Student: The target is NirD, the small subunit of nitrite reductase from Aeromonas. Its sequence is: MKDDKDGTQLCGQWHRVCELAALPEQAGRSAWLEGRVLALFRLGEHVYALDGVDPLAGVAVLGRGLVGDAGGEPVVASPLYKQRYALMDGRCLDDPALSVACWPVRLEGSEVWVQLG

The starting minibinder is: SLLEEIQEELKMLKEILKLVMEDAEEFIEQNKNGSEKDRKGVKKSAKKNRKILKKVIADQKKKIKEEEERLNQ

Predicted complex (target, then binder):
């Protein structure tokens, strides 16, 4: 269901961030967009966007985290504290009180677009 | 050994600090003719990252000292 009632989230601005080819396979990279730091992760044909800030430390290091798998779910481990965040929704698998923001991603040809807002 | 693991983590933390600062500098250089808002955001993020990562590194150095003391008991 596509729904205009939730249009404020869907009407959030889509921003072109980078070329897909600029993202390393099975890894992450930091991106800066509209004064924010994001962490982008490329896994095959999927790209995920999380807040780049590790919430335990308050530092923007998640784009340099270790990408992995937890029971079939793609995750990134913070390089500082080993906490794992689900790439699909940003929840922390190791501490339910922790989460990071997760933003919609769209691939437009060879370009990565993220919806902020 | 535990000491070696803590020392390896310190090395990794220093490398992360280096990479994060290099990523920020690369972005600023590539966008010197672009949006000032984005450059300001990168600079603010990099300054905060450096400050906090240096504290994390200092804490890791303290862990090394504590483990060295434990091993000497």
């Amino acid at each position: 269901m596509k729904d205009d009632k939730d249009g404020t989230q869907l009407c959030g601005q889509w921003h072109r961030v980078c070329e897909l080819a600029a993202l390393p396979e099975q890894a992450g990279r930091s991106a800066w967009l509209e004064g924010r730091v994001l962490a982008l992760f490329r896994l095959g044909e999927h790209v995920y966007a999380l807040d780049g800030v590790d919430p335990l430390a308050g530092v923007a290091v998640l784009g340099r985290g270790l990408v992995g798998d937890a029971g079939g779910e793609p995750v990134v481990a913070s390089p500082l504290y080993k906490q794992r965040y689900a790439l699909m929704d940003g929840r922390c698998l190791d501490d339910p009180a922790l989460s990071v923001a997760c933003w919609p991603v769209r691939l437009e040809g060879s370009e990565v677009w993220v919806q902020l807002g | 050994s535990l000491l070696e693991e803590i020392q390896e983590e310190l090395k990794m933390l220093k490398e992360i600090l280096k990479l994060v600062m290099e990523d920020a500098e690369e972005f600023i250089e590539q966008n010197k003719n672009g949006s000032e808002k984005d450059r300001k955001g990168v600079k603010k993020s990099a300054k905060k990252n450096r400050k906090i990562l240096k504290k994390v590194i200092a804490d890791q150095k303290k862990k090394i000292k504590e483990e060295e003391e434990r091993l000497n008991q």

What does the site look like?

Tutor: The target offers strand residues, including R29, S30, A31, W32 and V37, and loops bearing G58, V59, A60, V61, R64, P79 and L80. Two binder helices lie against this mix of greasy surface and positive charge. None of these binders has been made or assayed; all structures and outcomes are predictions.

Student: Binder D38, on helix 2, sits near the target's E34. What does D38S do?

Tutor: Predicted binding is improved, making this the running best. Serine has no lasting contact, but binder V20, D23 and A24 gain contacts with target V61, R29 and W32, respectively. Removing repulsion between the acids may help in this pose.

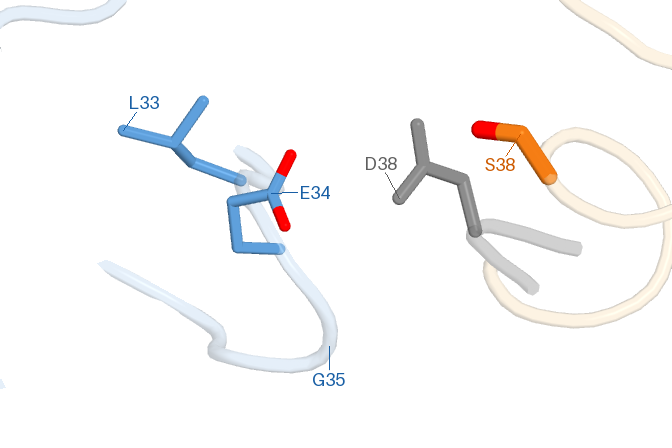
D38S near target L33, E34 and G35, with the old side chain gray, the new one orange and the target blue. These views use one predicted model apiece and draw its polar contacts as dashes; the description keeps to bonds found in a majority of the models.

Student: On helix 1, L19 rests against target R64, and F27 against target A31 and W32. What about L19D/F27E?

Tutor: The modelled interaction gets much weaker, and the binder cannot be placed reliably. Charging two hydrophobic contacts is probably costly, though this variant cannot apportion the blame.

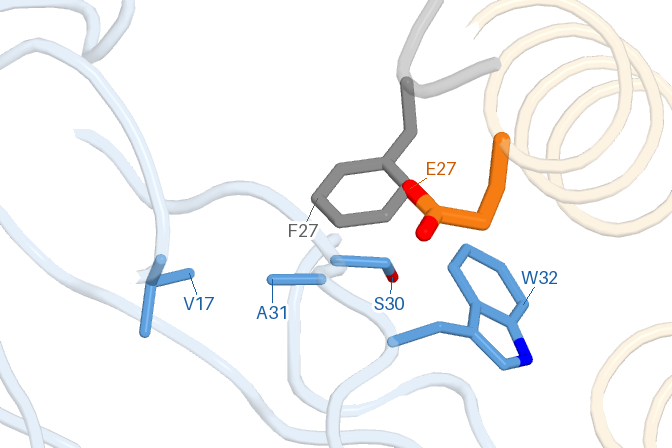
F27E beside target S30, A31 and W32.

Student: L19W/D23K changes that leucine along with D23, which forms salt bridges with target R29 and R64. How does it fare?

Tutor: It scores far below the running best, with no dependable pose. Lysine plausibly repels the arginines that aspartate attracts, and tryptophan may add its own cost.

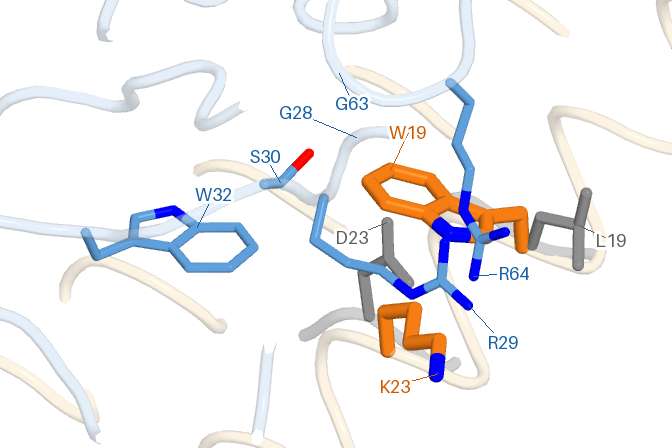
L19W/D23K laid onto the earlier pose, near target R29, W32 and R64.

Student: And F27T alone, replacing the ring that meets target A31 and W32?

Tutor: Predicted binding is reduced. Threonine reaches only W32, while binder V20 loses target V61 and binder N31 loses a hydrogen bond to target R16. A short, partly polar side chain probably covers this patch too thinly.

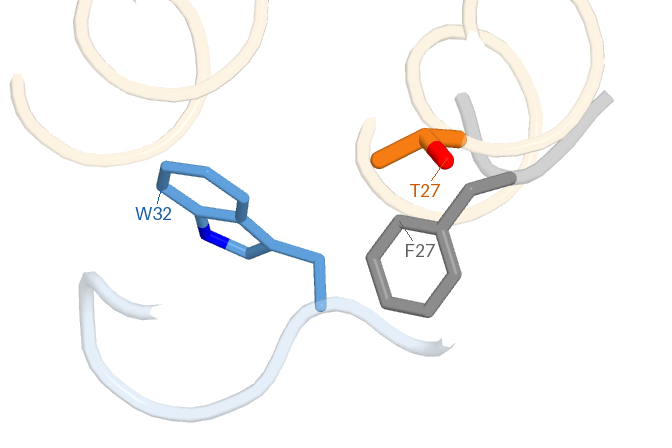
F27T beside target W32, with the old binder laid onto the new pose.

Student: Binder N49 touches target A60 and hydrogen-bonds to its backbone. What if it changes with the bridging aspartate, in D23L/N49R?

Tutor: The interaction is modelled as much weaker, and no trustworthy pose emerges. Leucine cannot form salt bridges, and arginine may be too long for the backbone bond; either could matter.

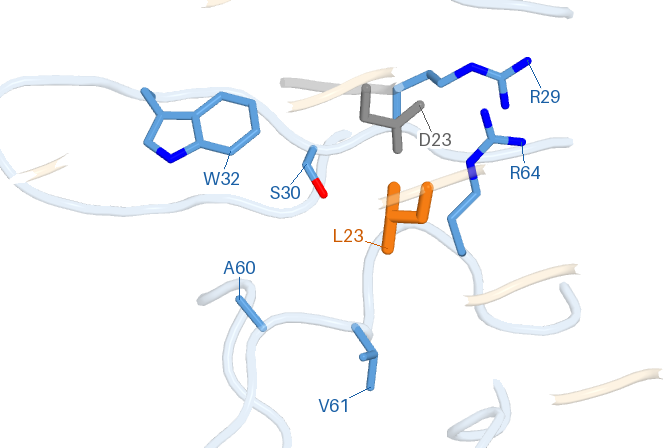
D23L laid onto the earlier pose, near target R29, A60 and R64.

Student: Binder V20 leans on target V61. How about V20F/D23Q, which also changes the arginines' partner?

Tutor: That scores far below the running best. Phenylalanine lies against target S30 and W32, while glutamine touches target R29 and hydrogen-bonds to S30. These contacts apparently cannot replace the salt bridges and valine's fit.

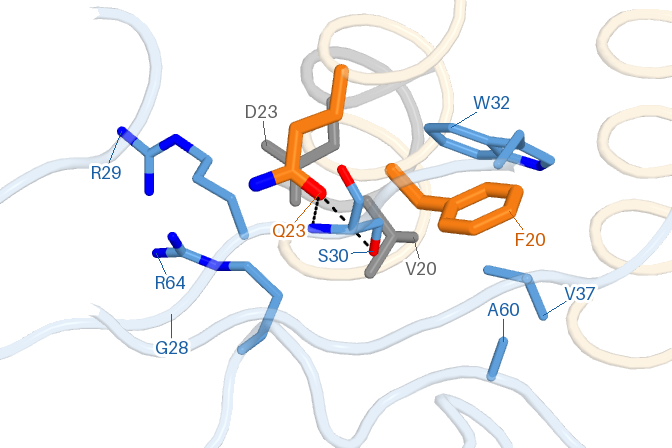
V20F/D23Q among target R29, S30, W32 and R64.

Student: What does L19W/V20Y do to the positions facing target R64 and V61?

Tutor: It reduces predicted binding. Tryptophan still meets R64, tyrosine touches and hydrogen-bonds to target W32, and binder I16 gains target L80. The contacts don't explain the drop, though the rings may be too bulky.

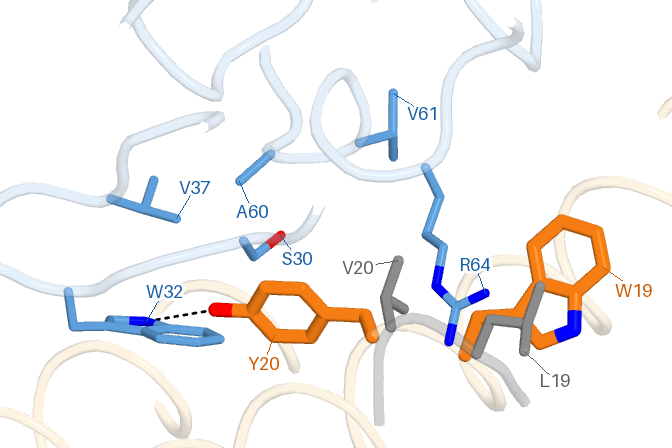
L19W/V20Y near target W32, V61 and R64.

Student: What about L19D by itself, swapping the leucine against target R64 for an acid?

Tutor: Predicted binding is greatly reduced. Aspartate does form a salt bridge with R64, and binder D23 gains target W32, but binder V20 and L53 lose target V61, and binder N31 loses target R16. Leucine's nonpolar bulk may seat the helix in a way a charge pair cannot.

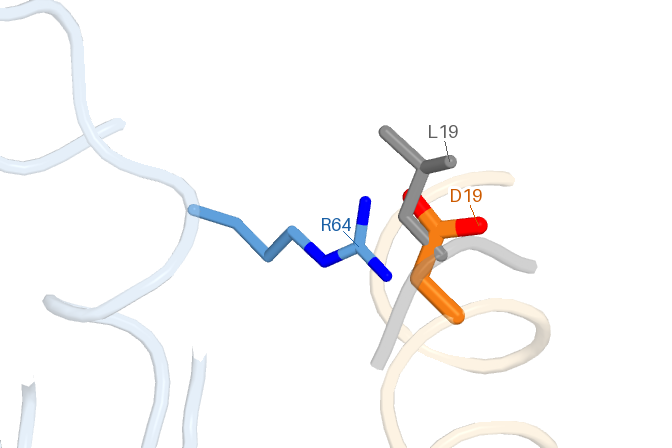
L19D beside target R64.

Student: D23T/N49D alters the residues holding the target's arginines and A60 backbone. What happens?

Tutor: The modelled interaction gets far weaker, leaving the pose uncertain. Threonine lacks the charge, and aspartate lacks asparagine's hydrogen-bond donor. Both losses could contribute.

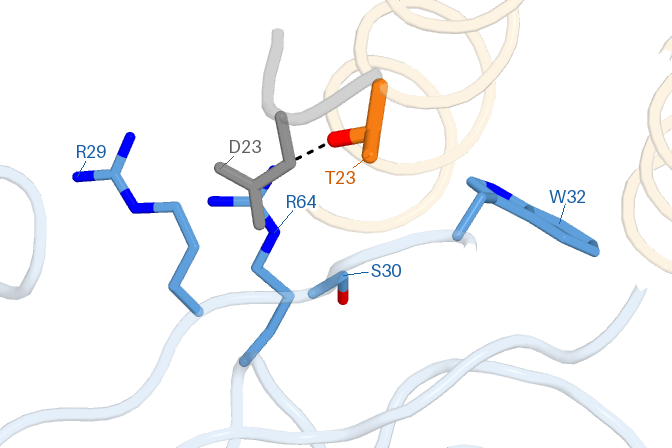
D23T near target R29, S30, W32 and R64.

Student: And F27L, at the phenylalanine lying on target A31 and W32?

Tutor: It scores above the running best and takes its place. Leucine settles against target S30 and A31. Binder I16 shifts from target V61 to L80, binder E26 takes over target R29 from D23, and binder N31 reaches target W32, although binder V20 loses V61. A smaller but still greasy side chain seems to let the helix reseat.

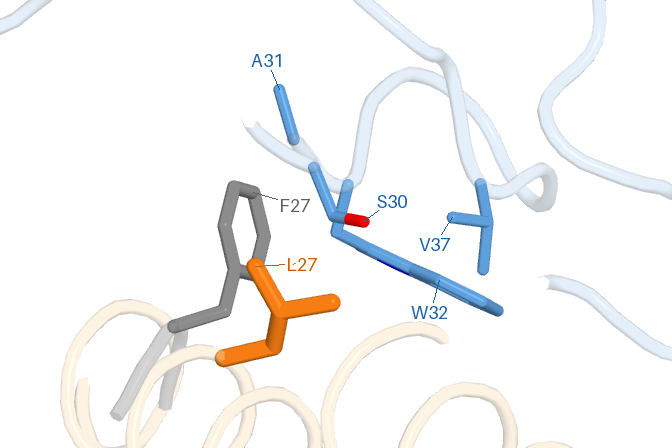
F27L near target S30, A31, W32 and V37, with the old binder laid onto the new pose.

Student: Binder N31 now touches target W32. How does N31F do?

Tutor: The modelled interaction gets weaker. Phenylalanine also touches W32, but the salt bridge from binder E26 to target R29 disappears, which may account for the decline.

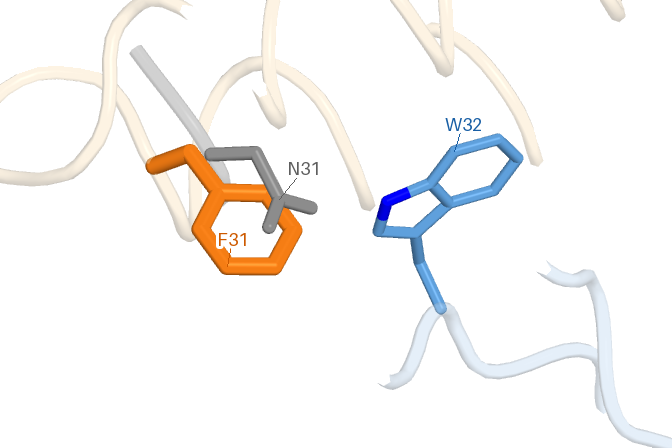
N31F beside target W32.

Student: Binder V42 meets target W32 from helix 2. What about V42I?

Tutor: Predicted binding is essentially unchanged, so valine stays. Isoleucine keeps W32 while binder N31 and S45 lose it, suggesting the extra carbon merely trades contacts.

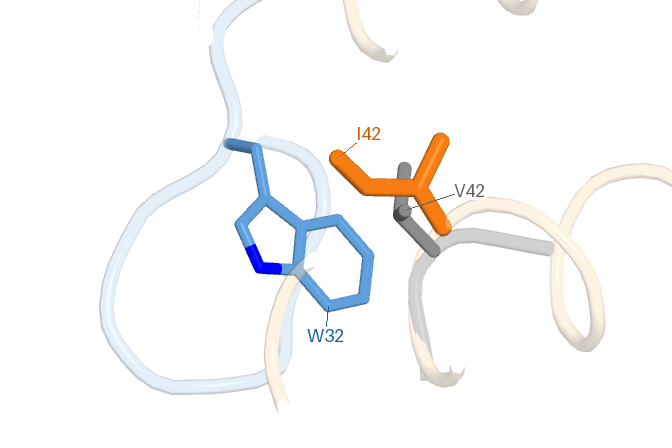
V42I beside target W32.

Student: Binder K48 only grazes target G58. What comes of K48I?

Tutor: It scores below the running best. Isoleucine finds no stable partner, and the contacts offer little explanation. Perhaps lysine better suits a position at the interface's edge.

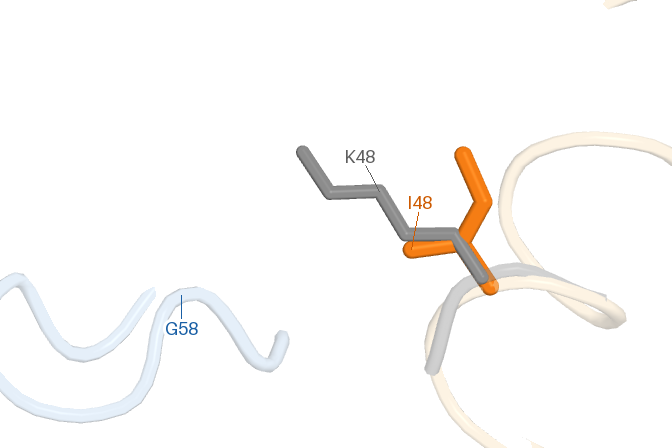
K48I near target G58.

Student: And I52N, where the binder's isoleucine lies against target V59?

Tutor: It scores about level and is not kept. Asparagine hydrogen-bonds to the target's G58 backbone, while binder L53 loses target L80. The polar bond may offset the lost packing.

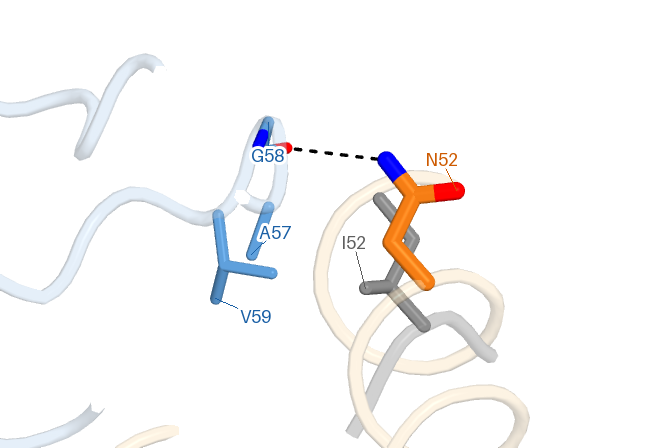
I52N near target A57, G58 and V59.

Student: Binder E9 brushes target L80, and binder A24 currently has no regular partner. What does E9R/A24M do?

Tutor: The modelled interaction gets stronger, and both swaps join the running best. Arginine hydrogen-bonds to the L80 backbone, and methionine just reaches target V37. Binder V20 regains target V61 and binder L27 adds target W32, though binder N49 loses its packing against target A60. Either swap could be responsible.

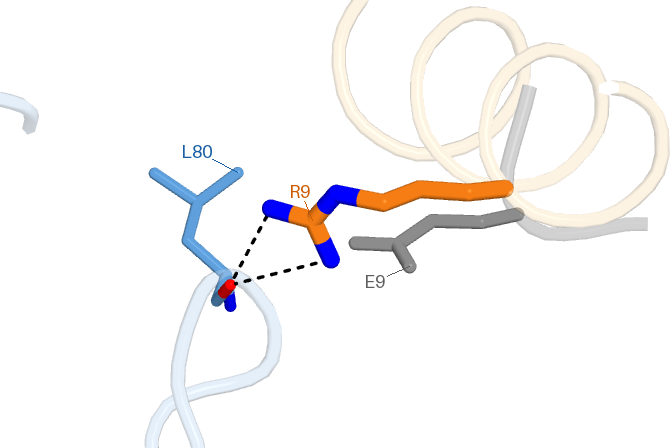
E9R beside target L80.

Student: N31H/V42I changes two residues that touch target W32. Does it matter?

Tutor: Predicted binding hardly moves, and the running best stands. Both new side chains meet W32, but binder S38 and S45 lose it, and binder L27 loses target S30. Extra bulk here seems to buy nothing.

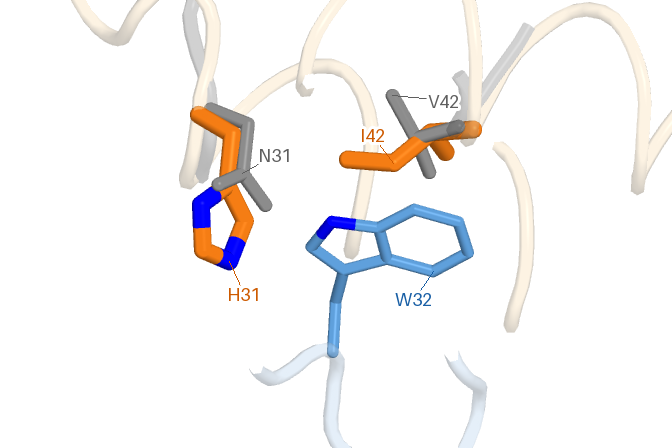
N31H/V42I around target W32.

Student: What of E25Q, at a helix 1 position with no consistent target contact?

Tutor: It scores about the same and is left out. Glutamine has no lasting partner either, so this charge probably matters little to the interface.

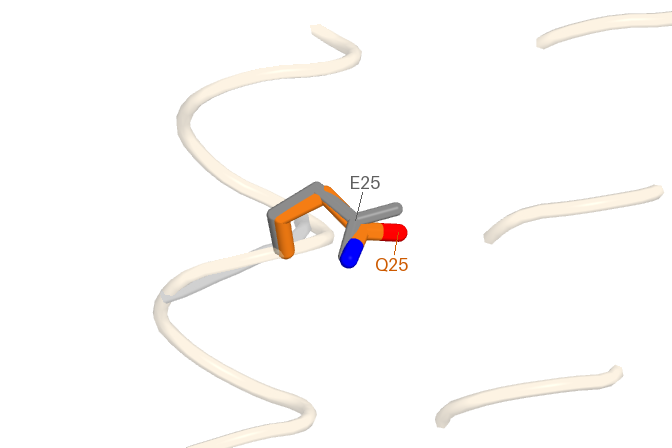
E25Q, with no target residue close enough to draw.

Student: Binder S38 now hydrogen-bonds to target W32, while binder V56 has no firm contact. How does S38D/V56M fare?

Tutor: Predicted binding is improved, and both swaps are kept. Aspartate hydrogen-bonds to W32 and rests against it, methionine skims target L80 and Y81, and binder E22 gains a salt bridge with target R64. Removing this aspartate helps in the starting design, so either its surroundings now suit it or methionine outweighs its cost.

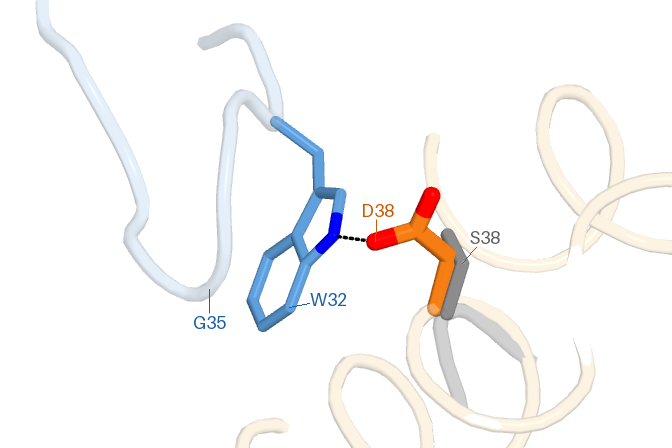
S38D near target W32 and G35.

Student: Which design comes out best overall?

Tutor: That last variant, which scores far above the start and has a confidently predicted interface. It carries E9R/A24M/F27L/V56M, with position 38 back to aspartate: SLLEEIQERLKMLKEILKLVMEDMEELIEQNKNGSEKDRKGVKKSAKKNRKILKKMIADQKKKIKEEEERLNQ

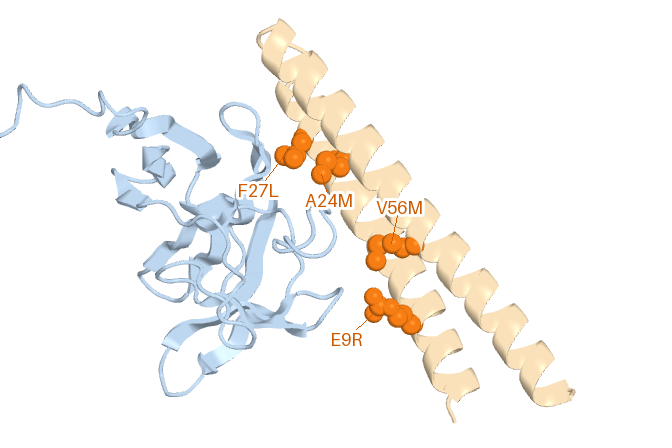
The final complex, with the target pale blue, the binder pale orange and side chains that differ from the start as orange spheres.

Student: So what does this target want from a binder?

Tutor: The predictions favor hydrophobic contacts bordered by acids. Binder I16 covers target P79 and L80, binder V20 meets target V61, and binder I52 and L53 cover target V59, though asparagine is tolerated at 52. At binder position 27, against the target's strands, leucine scores above phenylalanine, and threonine below it. Target R64 takes binder L19 for packing and E22 and D23 for charge, while target R29 pairs with binder E26.

Around target W32, the modest side chains of binder N31, D38, V42 and S45 suffice. Binder R9 and N49 supply hydrogen bonds to the target's loop backbone. The methionines at binder positions 24 and 56 accompany gains, but neither is assessed alone.

The predictions argue against an acid at binder position 19, phenylalanine at 31 and isoleucine at 48. They also disfavor aromatic rings at 20 and replacing D23 or N49, although that evidence comes entirely from paired swaps.